Client: How does an antibody grip a largely helical surface where greasy side chains lie among acidic and basic ones? The target is a Campylobacter polysaccharide pyruvyl transferase family protein, or possibly one domain of it.

Target: MNKKYITINFPTDQYKNQNINVLKEVIDICMYFADKNYYIVFVPHIFIDMDFINKVLKNAPHYISRNFIKVAPMIQGDIGTNYLCSIYKYSKLNITGRLHANIASIVSGVPTIGLNVINDRVKSIYQSIDSDSSCVELEENFSKKIINYNNCINYKKIKELKEDTMNKYQLFFKNNGLI

Starting Fv: VH: EVQLQQSGPELVKPGASVKMSCKASGYNLLKYLYHWVKQKPGQGLEWIGYILMELDIVKYNEKFKGKATLTSDKSSSTAYMELSSLTSEDSAVYYCARGDDNLYWGQGTLVTVSA VL: DIVMTQSPATLSVTPGDRVSLSCRASQSIGNSLHWYRQKSHESPRLLIKYASTLESGIPSRFSGSGSGSDFTLSINSVEPEDVGVYYCQNRIGLILTFGSGTKLEIK

Predicted structure:
Amino acid sequence: MNKKYITINFPTDQYKNQNINVLKEVIDICMYFADKNYYIVFVPHIFIDMDFINKVLKNAPHYISRNFIKVAPMIQGDIGTNYLCSIYKYSKLNITGRLHANIASIVSGVPTIGLNVINDRVKSIYQSIDSDSSCVELEENFSKKIINYNNCINYKKIKELKEDTMNKYQLFFKNNGLI
Amino acid sequence: EVQLQQSGPELVKPGASVKMSCKASGYNLLKYLYHWVKQKPGQGLEWIGYILMELDIVKYNEKFKGKATLTSDKSSSTAYMELSSLTSEDSAVYYCARGDDNLYWGQGTLVTVSA
Amino acid sequence: DIVMTQSPATLSVTPGDRVSLSCRASQSIGNSLHWYRQKSHESPRLLIKYASTLESGIPSRFSGSGSGSDFTLSINSVEPEDVGVYYCQNRIGLILTFGSGTKLEIK
Repeated sequence: MNKKYITINFPTDQYKNQNINVLKEVIDICMYFADKNYYIVFVPHIFIDMDFINKVLKNAPHYISRNFIKVAPMIQGDIGTNYLCSIYKYSKLNITGRLHANIASIVSGVPTIGLNVINDRVKSIYQSIDSDSSCVELEENFSKKIINYNNCINYKKIKELKEDTMNKYQLFFKNNGLI
Repeated sequence: EVQLQQSGPELVKPGASVKMSCKASGYNLLKYLYHWVKQKPGQGLEWIGYILMELDIVKYNEKFKGKATLTSDKSSSTAYMELSSLTSEDSAVYYCARGDDNLYWGQGTLVTVSA
Repeated sequence: DIVMTQSPATLSVTPGDRVSLSCRASQSIGNSLHWYRQKSHESPRLLIKYASTLESGIPSRFSGSGSGSDFTLSINSVEPEDVGVYYCQNRIGLILTFGSGTKLEIK
């Protein structure tokens, strides 16, 4: 059965603002989408991403961790890039702070919220494709911005952005050895 | 084993407030959802809301927003519900229940609102 | 929100009767449905989880069937101790949704 899902990737190794309870904010997002009958699929891109995922699994309500949270397997190399795009393809929303997760999601044509949590590289990608409103700063209550974003999406604009972004990000993936 | 001990019955006047408690015992208590459920005499079960004590996350049934307030004390593993502006429609047994795949129920707290 | 509709509202039976209680969900919930029995002045007690799995300690005369939106609780030989109100509960998500209940009485 193809239950609807969202995808989440948060880096554990690169964000610098320790005054925000990121764990609580992410669990609040998980609980919101679980109430809407979504699976929440955490997508690690590198092994250290598992540190945050494990914190979520440990601290979320056990019912949520058992029944709603899924963790995508890690697969390396060229097969891994195609695998990431296939996971994102049918996601209803991708929420991520990692540069490569943003690119993979955009290439797949998925509605995406980028979190500017590591440095300004994520913000710059969204600026370059005229999609600044899809990039959220890491600040207190960022979970509320993300929840409200899902209510405002215009899928026609996403499809138009996908076509333009695919050309730009196909070249990016090639130049960086990702494809 | 999970046990939920609720506070005793309350007899209160219209317009007042009442605060009841649900003390959990067992293992890993703070990482479960604690639900509150209303049952008027001879009637069915109506969900009020839940609280996750570990992260202080609360959700309400829209019908009970403004009527019920859910709080907790992590150090004692106790959930609380306060009902405000009581009317005769609030006379009921109020259960707490710990949420997992199934529910573990407290014994209920009877609230009687009488002029 | 998902609405759970139970029928009948009241069922009067003789001990030994085979009975069936119906629960319908307004949307498909797969097998995410639990059955509870509440005896007078007691908390609800789980009977059946996930539509058809009998809870430990519940007599084998109880069974559950159905999936999607249409569910049935059966008691193959009612005993006097089975008097009470039977609730179905949707278990999708975190919100608790209960049916209106079926009251089981002995004639």

Consultant: It must cover the nonpolar patches while leaving charged groups with partners or water. Every structure and binding effect here is computed, not measured. Residues are numbered sequentially along each chain, not by an antibody scheme.

Client: The first step is heavy-chain Leu55Gln, in CDR-H2. What happens?

Consultant: It is predicted to diminish binding, so the starting design remains the incumbent, our best so far. Leucine rests against target Lys24 and Ile27, and its backbone hydrogen-bonds to Lys24. With glutamine, no reliable pose emerges, so a dislike of polar groups here is only an inference.

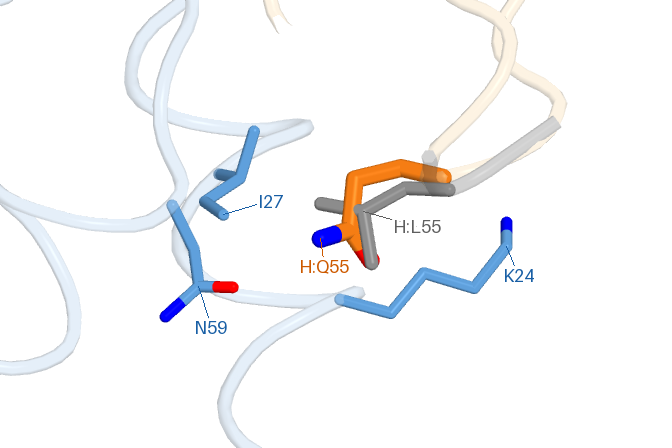
Heavy-chain Leu55Gln, with the old side chain gray, the new one orange, and target Lys24, Ile27 and Asn59 blue. These views use one predicted model apiece and draw its polar contacts as dashes; the text follows the consensus of the predictions, so the two can differ.

Client: And heavy-chain Leu55Phe?

Consultant: That is predicted to boost binding, and it becomes the incumbent. Phenylalanine loses the backbone hydrogen bond but still touches target Lys24 and Ile27, and also reaches Leu23 and Asn59. The broader ring probably covers more nonpolar surface.

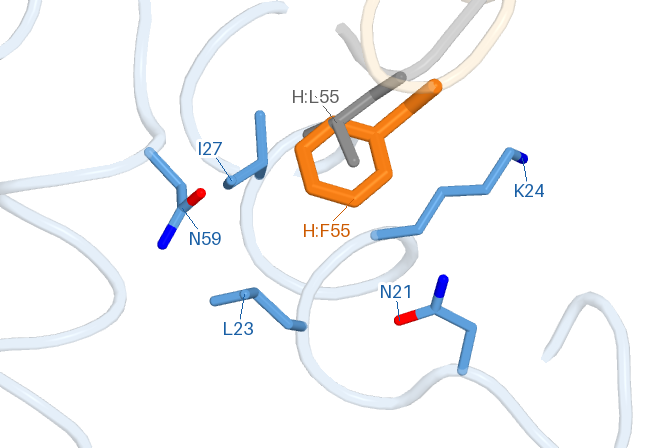
Heavy-chain Leu55Phe beside target Leu23, Lys24, Ile27 and Asn59.

Client: What about heavy-chain Tyr50Phe + Lys59Tyr, both in CDR-H2?

Consultant: Predicted binding is about unchanged, and the incumbent stays. Either ring at position 50 lies against target Met31. Tyrosine at 59 keeps lysine's contact with target Asp35, touches Met31, and hydrogen-bonds to the target backbone at Met31 and Tyr32. Losing a positive charge near Asp35 may offset those additions.

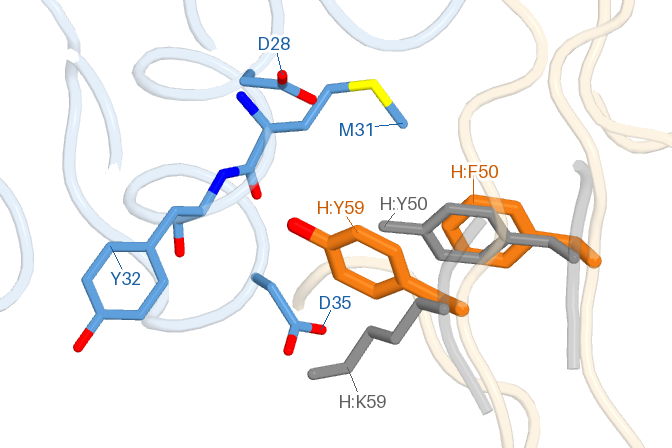
Heavy-chain Tyr50Phe + Lys59Tyr near target Asp28, Met31, Tyr32 and Asp35.

Client: How does heavy-chain Phe55Leu + light-chain Gly30Asn fare?

Consultant: The pair is predicted to be harmful and is dropped. Leucine gives up target Leu23 and Asn59. Elsewhere, heavy-chain Leu52 loses target Met31, and light-chain Leu94 loses target Ala34. Light-chain position 30, in CDR-L1, makes no lasting contact either way, so the missing ring is the likelier cause, though this step does not isolate it.

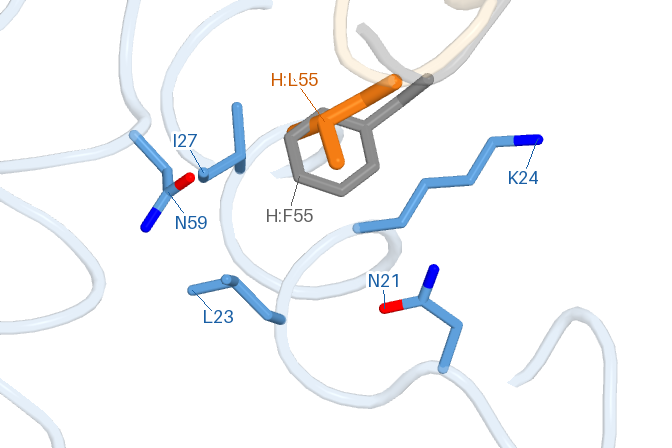
Heavy-chain Phe55Leu with target Leu23, Lys24, Ile27 and Asn59.

Client: And light-chain Tyr50Arg, in CDR-L2?

Consultant: It is predicted to be harmless but no help, and is not kept. Tyrosine only grazes target Tyr63 and Asn67, and arginine finds no regular partner, so little seems to be at stake. Heavy-chain Ile57 also loses touch with target Lys24, at no evident cost.

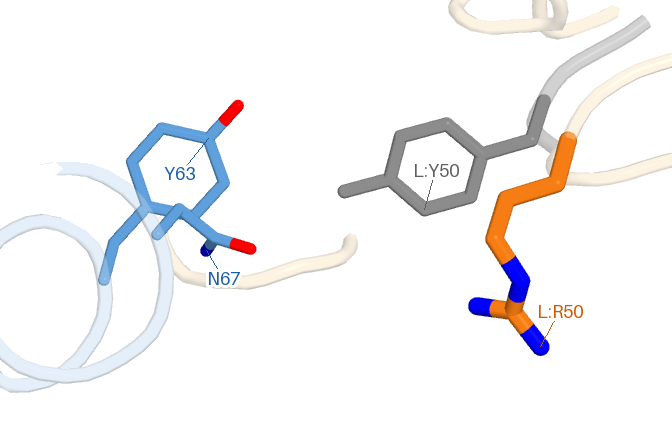
Light-chain Tyr50Arg near target Tyr63 and Asn67.

Client: What does heavy-chain Leu52Asn do in CDR-H2?

Consultant: This substitution is predicted to be helpful and joins Phe55 in the incumbent. Leucine touches target Met31 and Pro61, asparagine only Met31. Heavy-chain Lys31 gains contact with target His62, while light-chain Arg91 loses its backbone hydrogen bond to target Tyr63. These mixed changes do not readily explain the gain.

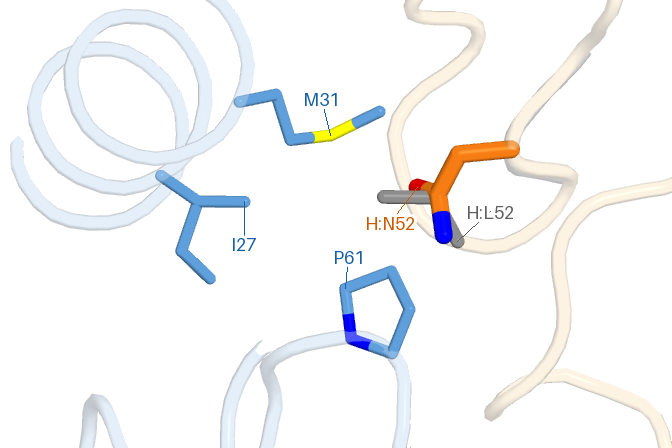
Heavy-chain Leu52Asn among target Ile27, Met31 and Pro61.

Client: What about heavy-chain Asp100Val + light-chain Tyr50Phe, in CDR-H3 and CDR-L2?

Consultant: Together they are predicted to diminish binding sharply, and neither is kept. Asp100 forms a salt bridge with target Arg66, which valine trades for packing against His62, Tyr63 and Arg66. Light-chain Phe50 makes no persistent contact, and light-chain Gly93 gains a backbone hydrogen bond to target Tyr63. Since light-chain position 50 tolerates arginine, the lost charge pair is the main suspect.

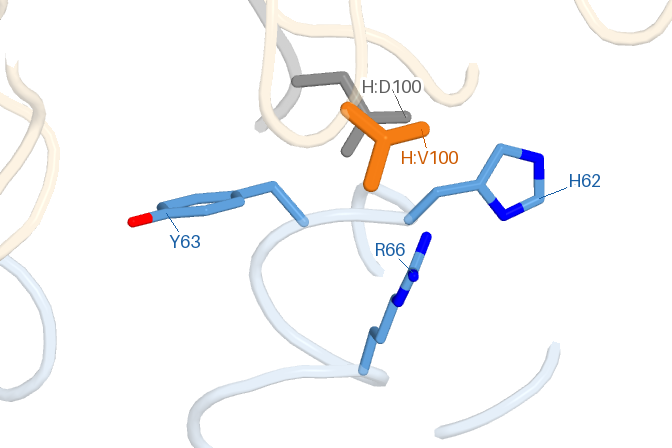
Heavy-chain Asp100Val beside target His62, Tyr63 and Arg66.

Client: And light-chain Ile92Val, in CDR-L3?

Consultant: The prediction is neutral, so the incumbent stands. Valine still reaches target Asn37, suggesting that isoleucine's extra carbon adds little. Light-chain Arg91 regains its backbone hydrogen bond to target Tyr63 without clear benefit.

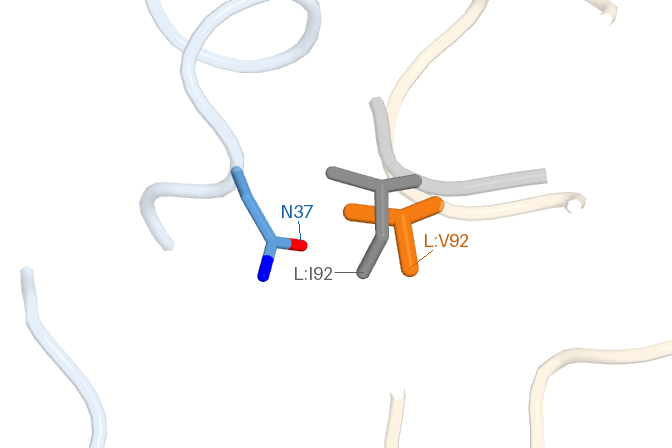
Light-chain Ile92Val next to target Asn37.

Client: How about heavy-chain Tyr50Asn + Asp100Trp?

Consultant: That is predicted to be very harmful and is discarded. It removes both the ring against target Met31 and the acid paired with Arg66. The variant cannot be placed with confidence, so its contacts are unknown, and either substitution could be responsible.

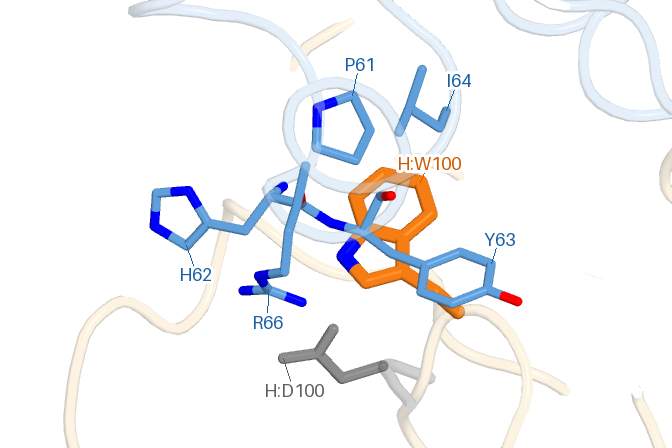
Heavy-chain Asp100Trp, laid onto the earlier design's pose, with target Pro61, His62, Tyr63, Ile64 and Arg66.

Client: What comes of light-chain Ile92Ser?

Consultant: Predicted binding hardly moves, and isoleucine stays. Serine merely brushes target Asn37, where isoleucine sits closely, and the light-chain Arg91 backbone bond to target Tyr63 returns again. A hydrophobic side chain appears optional here.

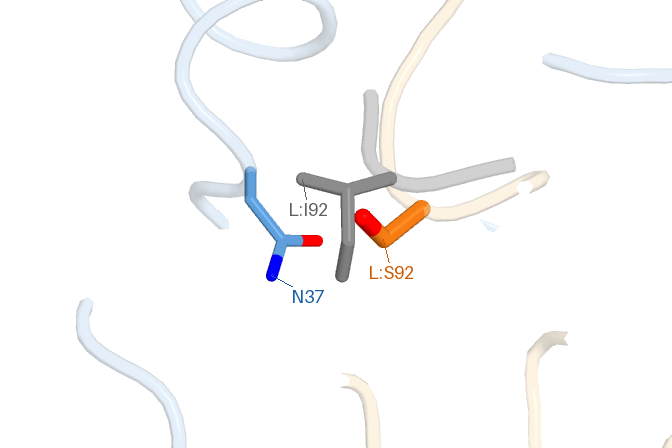
Light-chain Ile92Ser next to target Asn37.

Client: And heavy-chain Phe55Leu alone?

Consultant: It is predicted to diminish binding greatly, so phenylalanine stays. Leucine holds only target Ile27, abandoning Leu23, Lys24 and Asn59, while heavy-chain Asn52 shifts from target Met31 to Pro61. This isolates position 55 and supports the idea that the ring's reach matters.

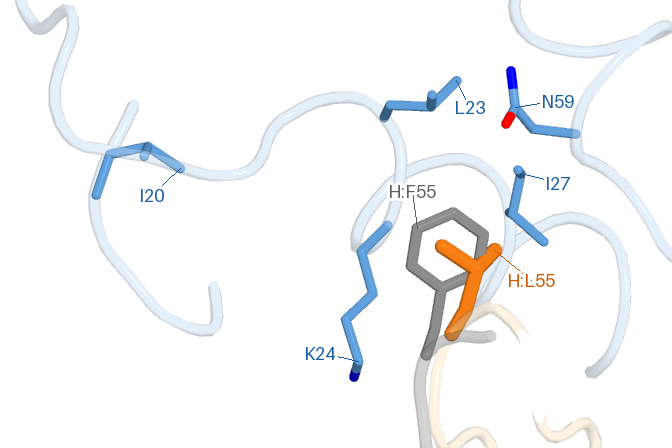
Heavy-chain Phe55Leu with target Ile20, Leu23, Lys24, Ile27 and Asn59.

Client: What about heavy-chain Lys31Tyr + Phe55Leu, which brings in CDR-H1?

Consultant: This pair is predicted to be strongly harmful and is set aside. Tyrosine keeps the backbone hydrogen bond and packing with target His62 and adds contact with Asn59, but loses lysine's hydrogen bond to the Lys58 backbone. Leucine again holds only target Ile27, and heavy-chain Asn52 shifts as before. Phe55Leu alone is so costly that tyrosine's effect is unclear.

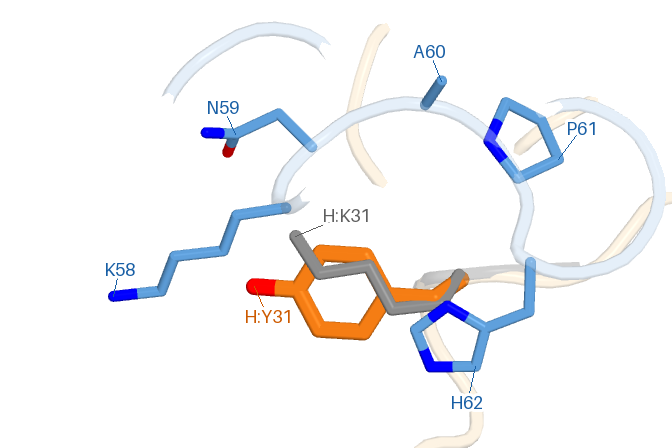
Heavy-chain Lys31Tyr alongside target Lys58 through His62.

Client: And heavy-chain Lys31Arg + Ile57Thr, in CDR-H1 and CDR-H2?

Consultant: They are predicted to boost binding, and both enter the incumbent. Arginine keeps lysine's contacts, adds hydrogen bonds to target His62 and the backbone of Leu57 and Ala60, and lies along Lys58 and Asn59. Its guanidinium group plausibly suits a cluster of backbone carbonyls. Threonine gives up isoleucine's contacts with target Ile27 and Met31, but stays against Asp28 and now hydrogen-bonds to it. Meanwhile, light-chain Arg91 recovers its bond to target Tyr63, and heavy-chain Phe55 loses target Asn59. Neither substitution can take sole credit.

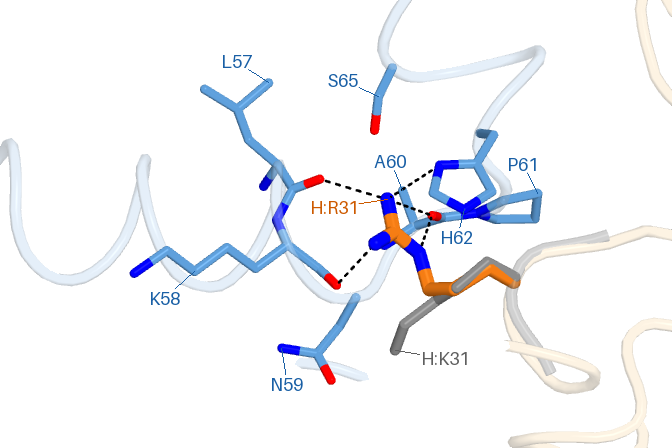
Heavy-chain Lys31Arg alongside target Leu57 through His62.

Client: How does heavy-chain Arg31Ile + Asp101Gly do?

Consultant: It is predicted to diminish binding severely, and the incumbent holds. Isoleucine cannot make arginine's side-chain hydrogen bonds. Glycine removes a CDR-H3 acid that pairs with target Arg66, hydrogen-bonds to Asn67 and touches Tyr63. There is no trustworthy pose, and either loss might matter.

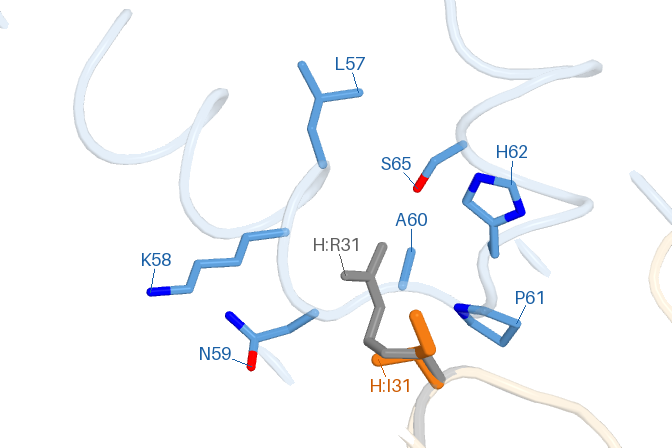
Heavy-chain Arg31Ile with target Leu57 through His62.

Client: And heavy-chain Asp101Tyr?

Consultant: That is predicted to be harmful, so aspartate stays. Tyrosine leans on target Arg66 but loses the salt bridge and the Asn67 and Tyr63 contacts. Heavy-chain Asp100 picks up target Tyr63, while heavy-chain Arg31 loses a hydrogen bond to target His62. Bulk seems a poor replacement for charge here.

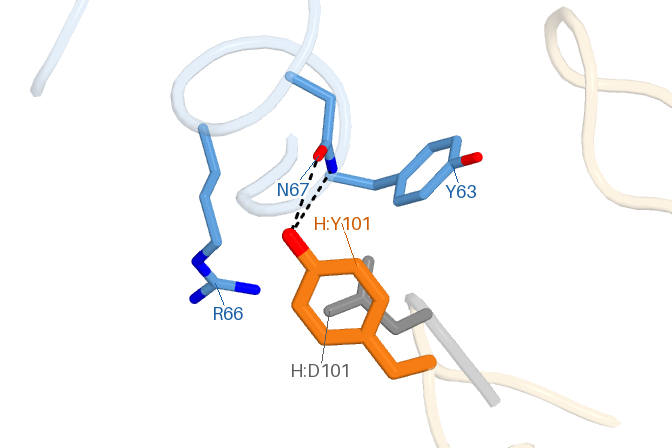
Heavy-chain Asp101Tyr near target Tyr63, Arg66 and Asn67.

Client: Which design comes out best?

Consultant: The one carrying heavy-chain Lys31Arg + Leu52Asn + Leu55Phe + Ile57Thr. It is predicted to bind far better than the start, with moderate confidence in the modelled interface.

Its sequence: VH: EVQLQQSGPELVKPGASVKMSCKASGYNLLRYLYHWVKQKPGQGLEWIGYINMEFDTVKYNEKFKGKATLTSDKSSSTAYMELSSLTSEDSAVYYCARGDDNLYWGQGTLVTVSA VL: DIVMTQSPATLSVTPGDRVSLSCRASQSIGNSLHWYRQKSHESPRLLIKYASTLESGIPSRFSGSGSGSDFTLSINSVEPEDVGVYYCQNRIGLILTFGSGTKLEIK

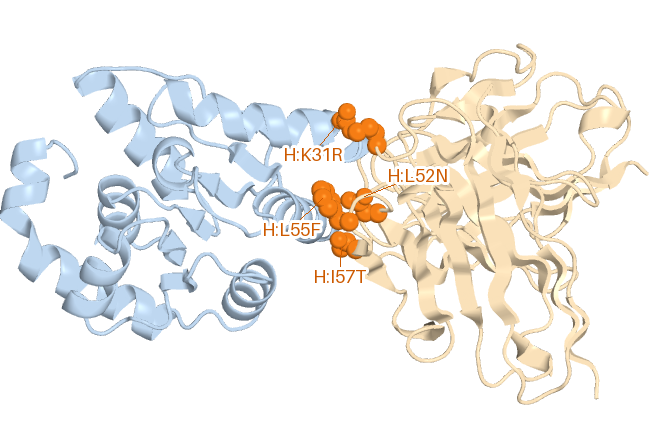
The whole final complex, with the target pale blue, the binder pale orange, and side chains that differ from the start as orange spheres.

Client: So what does this target want?

Consultant: On the heavy chain, the predictions favor an aromatic ring at 55 over target Leu23, Lys24 and Ile27, and acids at 100 and 101 facing target Arg66, with the cleaner evidence at 101. They prefer asparagine to leucine at 52, for unclear reasons. As a pair, they favor arginine at 31, bonding to the target backbone, and threonine at 57, bonding to target Asp28.

Heavy-chain Tyr50 meets target Met31 and Asp35, and light-chain Leu94 nestles among target Met31, Tyr63, Ile64 and Phe68, though neither is tested alone. Light-chain positions 50 and 92 look tolerant. The predictions argue against leucine or glutamine at heavy-chain 55, and against trading the CDR-H3 acids for nonpolar or aromatic side chains, even when those make new contacts.